The target, a DUF2203 family protein: MKGKIFTQAEASRAIPYLKRIATDAIASMKLIQRHGRAIANLRADDVLSQEEREEAIRQHEAKIEILEARIEDCRKELEPLGCFLDDPERGIIKFYGEMDSRIVYFTWKPGEPRVAFWHPMEKTYSDRQPIDGDEMLAGNTP

The starting nanobody: QVQLQESGGGLVQAGGSLRLSCAASGNTDILYRMGWYRQAPGKEREFVAAIKTGGSTNYADSVKGRFTISRDNAKNTVYLQMNSLKPEDTAVYYCASPRLGYWGQGTQVTVSS

Modelled complex:
Amino acid sequence: MKGKIFTQAEASRAIPYLKRIATDAIASMKLIQRHGRAIANLRADDVLSQEEREEAIRQHEAKIEILEARIEDCRKELEPLGCFLDDPERGIIKFYGEMDSRIVYFTWKPGEPRVAFWHPMEKTYSDRQPIDGDEMLAGNTP
Amino acid sequence: QVQLQESGGGLVQAGGSLRLSCAASGNTDILYRMGWYRQAPGKEREFVAAIKTGGSTNYADSVKGRFTISRDNAKNTVYLQMNSLKPEDTAVYYCASPRLGYWGQGTQVTVSS
């Protein structure tokens, strides 16, 4: 794919395709967290034998491997759309856009009705600003 | 959210050693696989070493026998012990969980001849 530069409208039209991908990434991350917590608890467990503890850990690790592969699949599904998964935990998806003749990132996450925020490429999601005409959405972002 | 912060980089003479640290904070339960990657100027980022929570490790051929990755799960910190450093090891070193998309800001390692 040639490096596609999106308008706000073009990026917003992709949202129907993004919702399931972002939701799947978020769900997979939640499950990874649950398995990771279980491994941590097993490491602190002094009731099970070492062999029993290691076997239980291996079972959780196998689940995590599958879930990480699902995250990679989410990334692959976004590639033909020309956007990418920036933060699978929150389902943040970014696009290359343009502001004042400079390439920037446009951002979207589940729950936002359109692509409404941007930030310079040298900055991060936390520095995002409303695109002109979307200032009413700025108060809803974490 | 997960934040990764590297430390321990610097200038060292060839044959010397450095130990890099990567402190993880936030939702660290998701950090099953952690690794070190490096990028020299004008080159693509390349894999150096990785470690799973269970302790299994994997290394790039170029660093086997010289670099050791280790992990302190209680401190949520990953280490890279770099011995017998060579000028070609000069790079910015990144701590990362790349499948999940978490990367540190990087720490410079410069090996002088």

The site is mostly helical. It combines the target's hydrophobic M29, I32, I39, I64 and I71 with acidic E61, E65, E68 and E72 and basic R37, R43 and R75, while a loop supplies E89. Numbering runs sequentially along each chain, without an antibody scheme. Every structure and binding effect here is computed rather than measured.

## Design 1: L100N

In the binder's CDR3 loop, L100 rests against target M29 and I71, and its backbone hydrogen-bonds to target R75. Does L100N favour binding or disfavour it?

It is predicted to disfavour it strongly. No reliable complex emerges, probably because a polar amide suits this hydrophobic patch poorly.

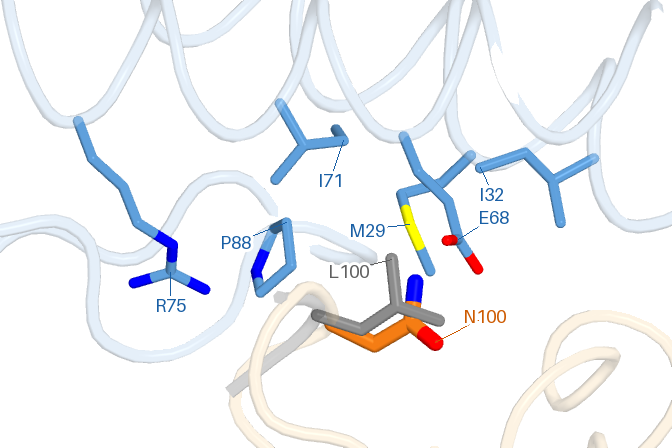
L100N beside target M29, I71 and R75, with the old side chain gray, the new one orange and target residues blue. Throughout, dashed lines are the polar contacts of just the one model drawn; a bond that most other predictions lack is treated as absent in the text.

## Design 2: L100A

Alanine trims the same leucine to a methyl group. Does L100A give better affinity than the starting design has?

No, predicted affinity is far poorer, and the binder's placement is uncertain. Being nonpolar seems insufficient without the reach to touch target M29 and I71.

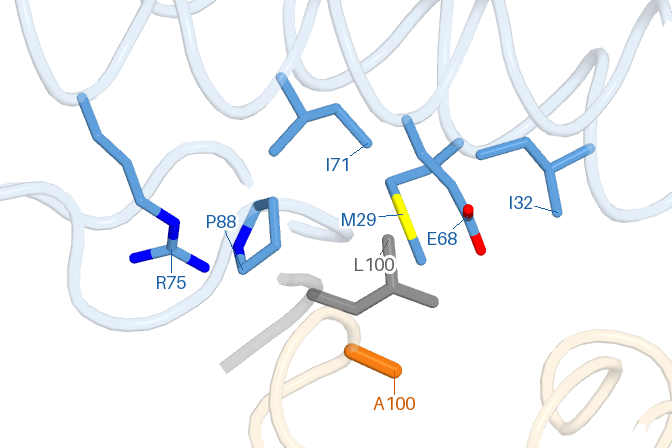
L100A near target M29, I32 and I71.

## Design 3: D29T and T53V

D29, in CDR1, forms a salt bridge with target R37, while the backbone of T53, in CDR2, hydrogen-bonds to target R43. True or false: D29T with T53V would outperform the starting design.

False, it is expected to underperform. V53 keeps the backbone bond and meets target I39, but T29 only grazes the surface. The lost salt bridge may be responsible, though neither substitution is tested alone.

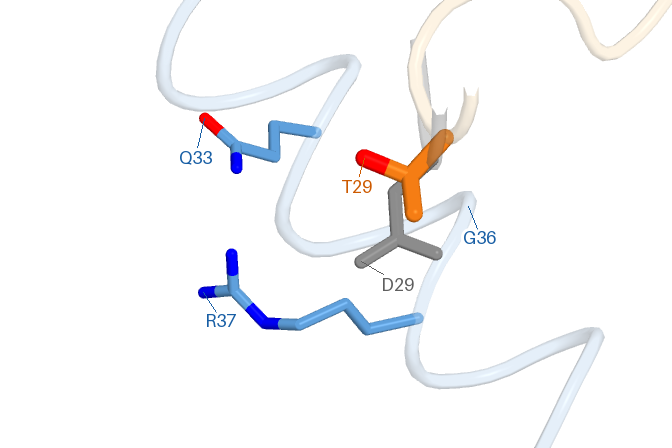
D29T near target Q33, G36 and R37.

## Design 4: R99F and L100T

Next to L100 and its hydrophobic contacts, binder R99 forms salt bridges with target E65 and E68. Is the R99F, L100T variant predicted to be the better binder?

No, it is predicted to be far worse, with no dependable pose. Losing the charge, the leucine's bulk or both could explain this.

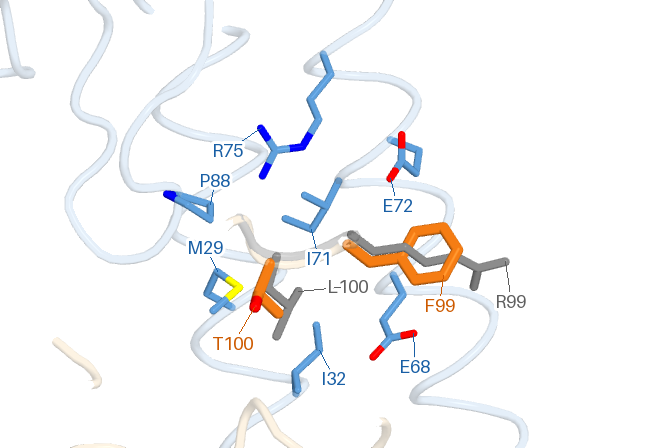
R99F and L100T near target M29, E68, I71 and E72.

## Design 5: R99Q

Glutamine offers those glutamates a polar but neutral partner. How does R99Q change affinity?

It probably lowers it, according to the prediction. Q99 keeps the backbone bond to target R75 but has no salt bridges, and binder N27, I30 and L100 also lose contacts. Arginine may help seat the wider interface.

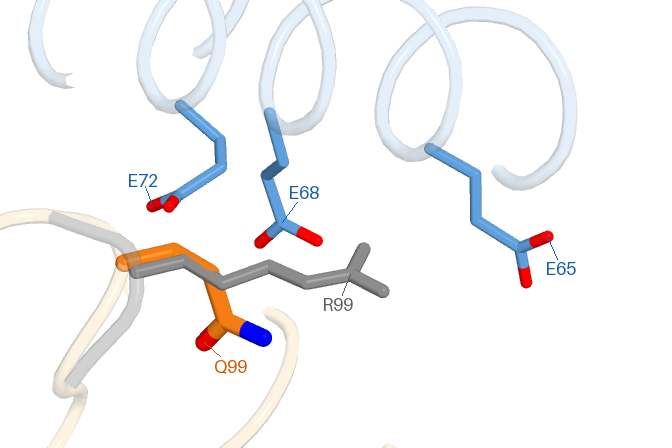
R99Q near target E65, E68 and E72.

## Design 6: L100M and G101L

Binder L100 lies against target M29 and I71, whereas G101 just brushes target R75. Compared with the starting design, does L100M with G101L improve binding?

No, modelled binding declines sharply, leaving no trustworthy contacts to read. Methionine may fit less well, or the loop may need glycine's small size and flexibility.

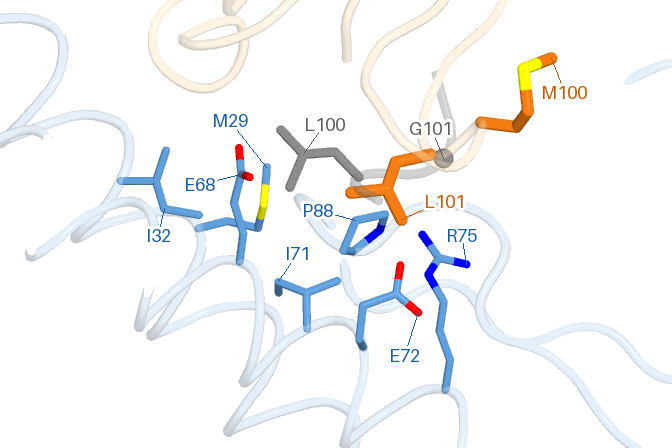
L100M and G101L near target M29, I71 and R75.

## Design 7: D29Y and Y102K

Binder D29 pairs with target R37, and Y102, in CDR3, hydrogen-bonds to target E89. Do D29Y and Y102K together favour binding or disfavour it?

They are predicted to favour it, and both are carried forward. Y29 lies across target Q33, G36, R37 and A40, while K102 forms salt bridges with target D87 and E89. Broader packing and complementary charge plausibly outweigh contacts lost at binder Q1, N27 and G54, but neither substitution can claim the gain alone.

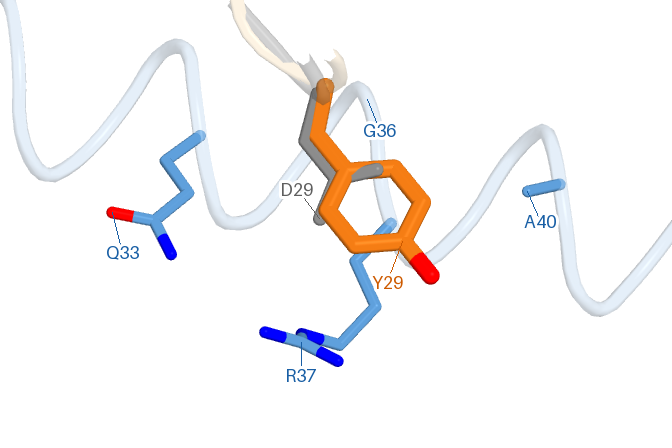
D29Y near target Q33, G36, R37 and A40.

## Design 8: Y29F and R99K

Binder Y29 covers the helix around target G36, and R99 now pairs with target E68 and leans on E72. Does Y29F with R99K give better affinity than the best design so far has?

No, computed affinity is much poorer, with no convincing complex. Both substitutions look conservative, yet the tyrosine's hydroxyl, the arginine's guanidinium or both appear to matter.

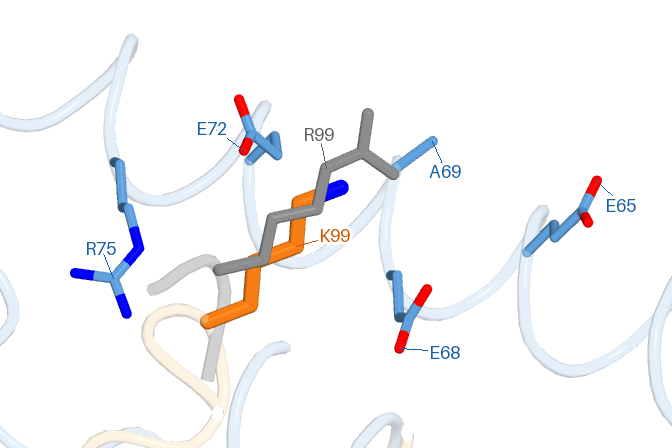
R99K near target E65, E68 and E72.

## Design 9: Y29W

Tryptophan enlarges the ring lying against target Q33, G36, R37 and A40. True or false: Y29W would outperform the best design so far.

False, it is predicted to fall far behind, and its pose is unresolved. The larger indole may not fit so close to the helix.

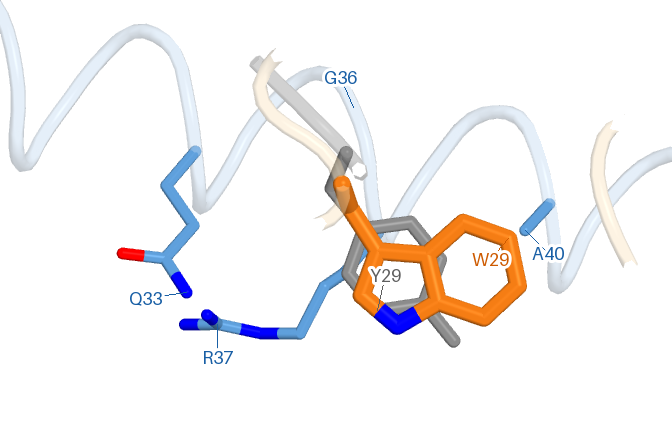
Y29W beside target Q33, G36, R37 and A40.

## Design 10: N27R and K102Y

N27, in CDR1, hydrogen-bonds to target Q33 and E89, and binder K102 pairs with target D87 and E89. Is the N27R, K102Y variant predicted to be the better binder?

No, it is predicted to be worse. R27 gains a salt bridge to target E89, but the restored Y102 hardly reaches the target. Moving the positive charge apparently fails to replace what asparagine and lysine supply together.

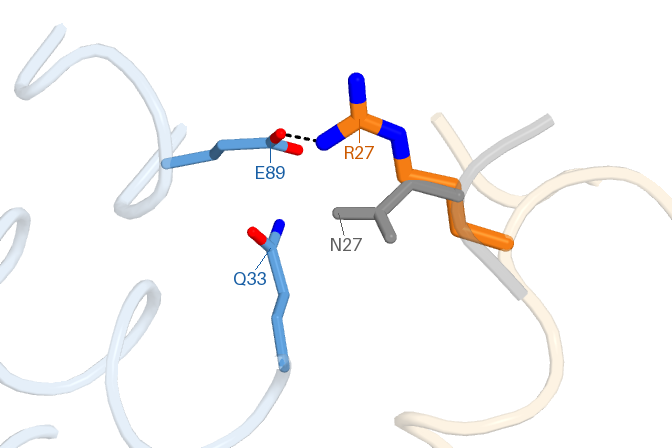
N27R near target Q33 and E89.

## Design 11: R99K

This time Y29 stays, and only the arginine facing target E68 and E72 changes. How does R99K affect affinity?

It probably lowers it a great deal, and the prediction finds no settled pose. Positive charge alone seems inadequate, which points to arginine's reach and its flat, hydrogen-bonding tip.

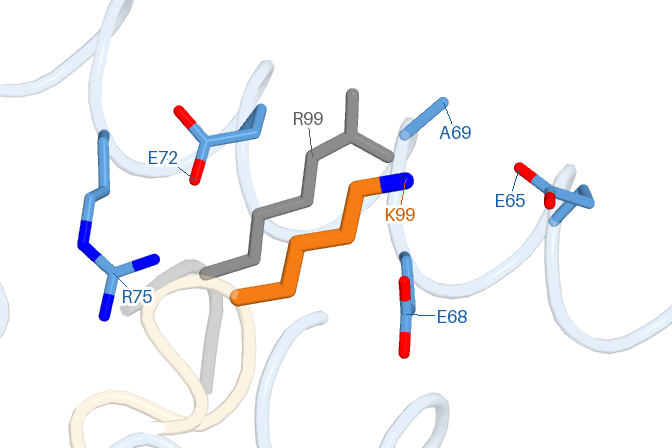
R99K beside target E68, E72 and R75.

## Design 12: R99F

Phenylalanine presents a flat, nonpolar group to the same glutamates. Compared with the best design so far, does R99F improve binding?

No, predicted binding declines steeply, and the binder cannot be placed reliably. A ring with neither charge nor hydrogen-bond donors is presumably a poor partner for acidic residues.

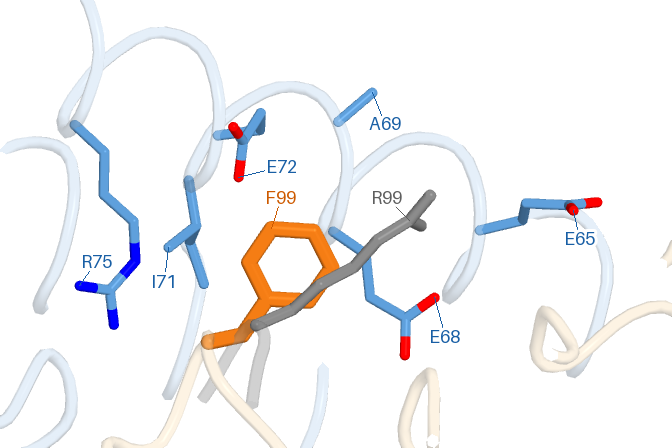
R99F near target E65, E68 and E72.

## Design 13: T28V

T28, in CDR1, makes no lasting contact with the target. Does T28V favour binding or disfavour it?

It favours it in the prediction, so V28 is kept. Valine makes no steady contact either, and binder N27 loses its hold on target Q33. The contacts do not explain this gain.

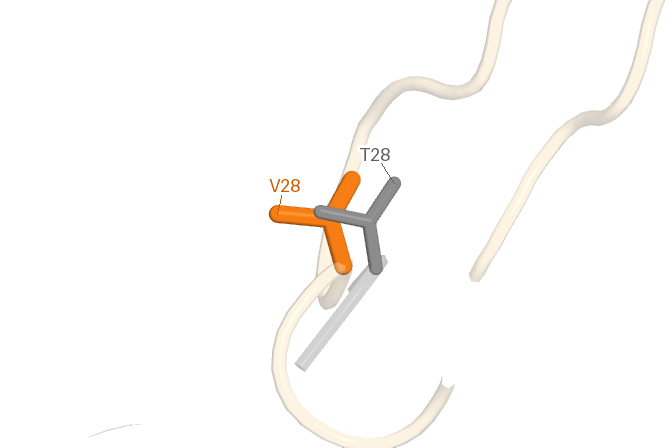
T28V, with no target residue near enough to draw.

## Design 14: Y32R

Y32, in CDR1, sits against target E61, I64 and E65, hydrogen-bonding to the last. Does Y32R give better affinity than the best design so far has?

Yes, predicted affinity is far better, and R32 is carried forward. It still touches target I64 and now forms a salt bridge with E65, so a long, positive side chain seems well matched to this mixed surface. Other contacts shift as well. Binder N27 trades target E89 for G36 and the backbone of Q33 and R37, binder Y29 leaves target R37, and binder K52 loses its bridge to target E65.

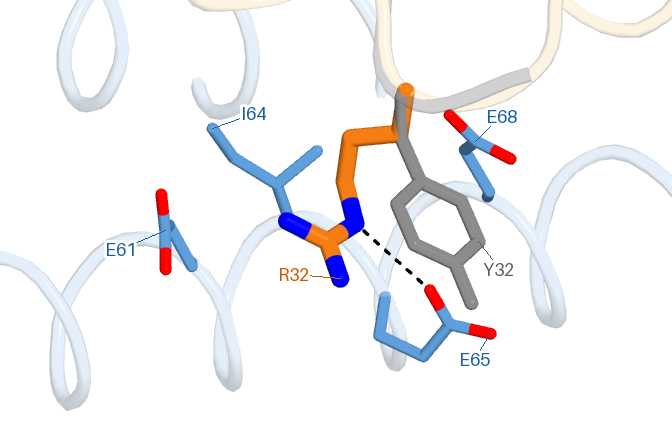
Y32R near target E61, I64, E65 and E68.

## Design 15: I30N

I30, in CDR1, nestles against target I32 and Q33. True or false: I30N would outperform the best design so far.

False, it is expected to do far worse, with no clear binding pose. As at position 100, an amide probably cannot replace hydrophobic packing.

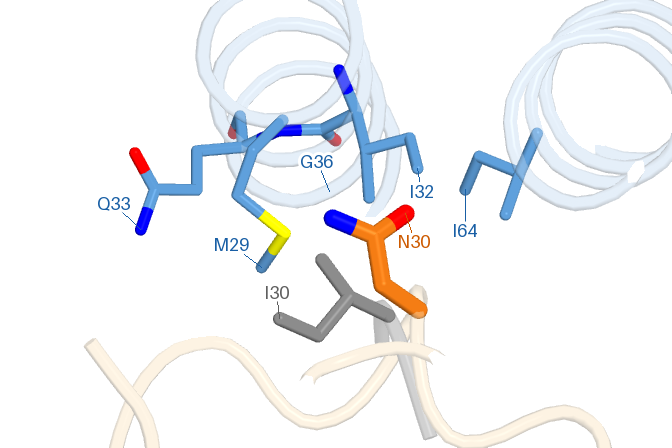
I30N near target M29, I32 and Q33.

## Design 16: L100V

Binder L100 now touches target M29 and E68. Is the L100V variant predicted to be the better binder?

No, it is predicted to be worse. Yet V100 touches target M29, I32 and E68, and binder E44 and R99 gain packing, so the contacts offer no simple explanation. The shorter, branched valine may fill the space less snugly.

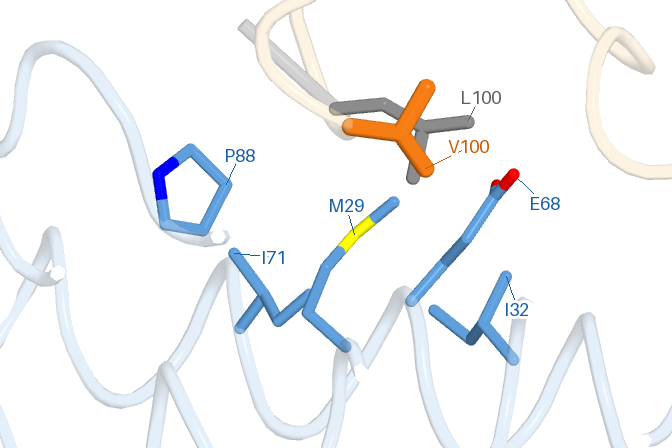
L100V near target M29, I32 and E68.

## Design 17: Y29W and R32E

Binder Y29 now rests on target I39, A40 and R43, while binder R32 engages target I64 and E65. How does Y29W with R32E change affinity?

It probably lowers it greatly, and no credible complex is predicted. Glutamate likely repels the acidic patch, but Y29W alone fares badly in design 9, so charge reversal cannot take all the blame.

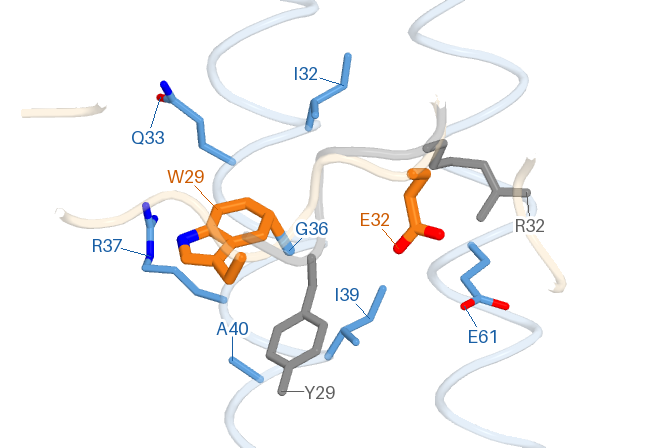
Y29W and R32E near target G36, I39, A40 and E61.

## Design 18: R99Y

Binder R99 pairs with target E68, touches E72 and bonds through its backbone to R75. Compared with the best design so far, does R99Y improve binding?

No, modelled binding declines. Y99 preserves the contacts with target E72 and R75, leaving the missing salt bridge as the likely cost.

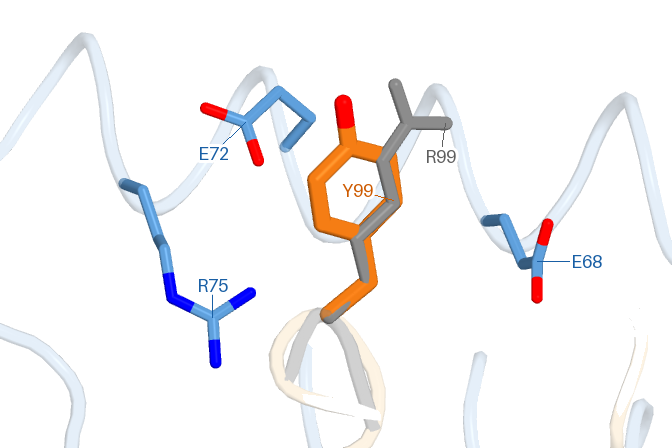
R99Y near target E68, E72 and R75.

## What the target wants

The best design overall is design 14, which carries T28V, D29Y, Y32R and Y102K. It is predicted to bind far better than the starting nanobody, with a confidently modelled interface.

Its sequence: QVQLQESGGGLVQAGGSLRLSCAASGNVYILRRMGWYRQAPGKEREFVAAIKTGGSTNYADSVKGRFTISRDNAKNTVYLQMNSLKPEDTAVYYCASPRLGKWGQGTQVTVSS

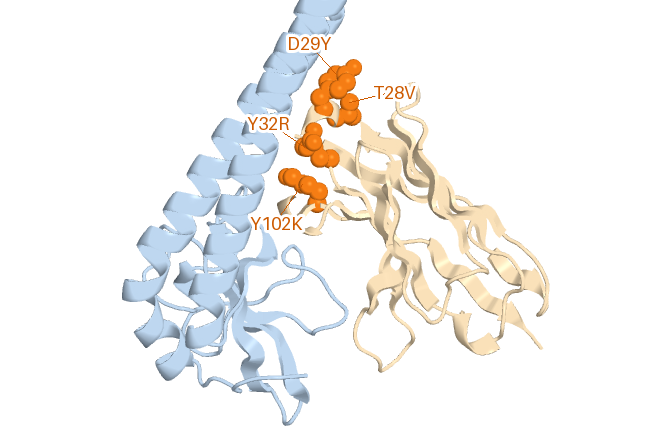
The whole final complex, with the target pale blue, the binder pale orange and the side chains changed from the start as orange spheres.

The predictions favour positive side chains facing the target's acidic residues. Binder R32 and R99 meet target E65 and E68 respectively, supported by the untested binder R33, while binder K102 meets target E89. At position 99, arginine does better than lysine, glutamine, phenylalanine or tyrosine.

They also favour well-fitted packing: binder I30 against target I32, binder L100 against target M29, and binder Y29 along the helix at target A40, although Y29 and K102 show their benefit only as a pair. Valine is preferred to threonine at binder position 28, for reasons the contacts leave open.

On this computed evidence, avoid a polar amide at binder positions 30 and 100, a smaller side chain at 100, tryptophan at 29, the loss of arginine at 99 and, less certainly, negative charge at 32.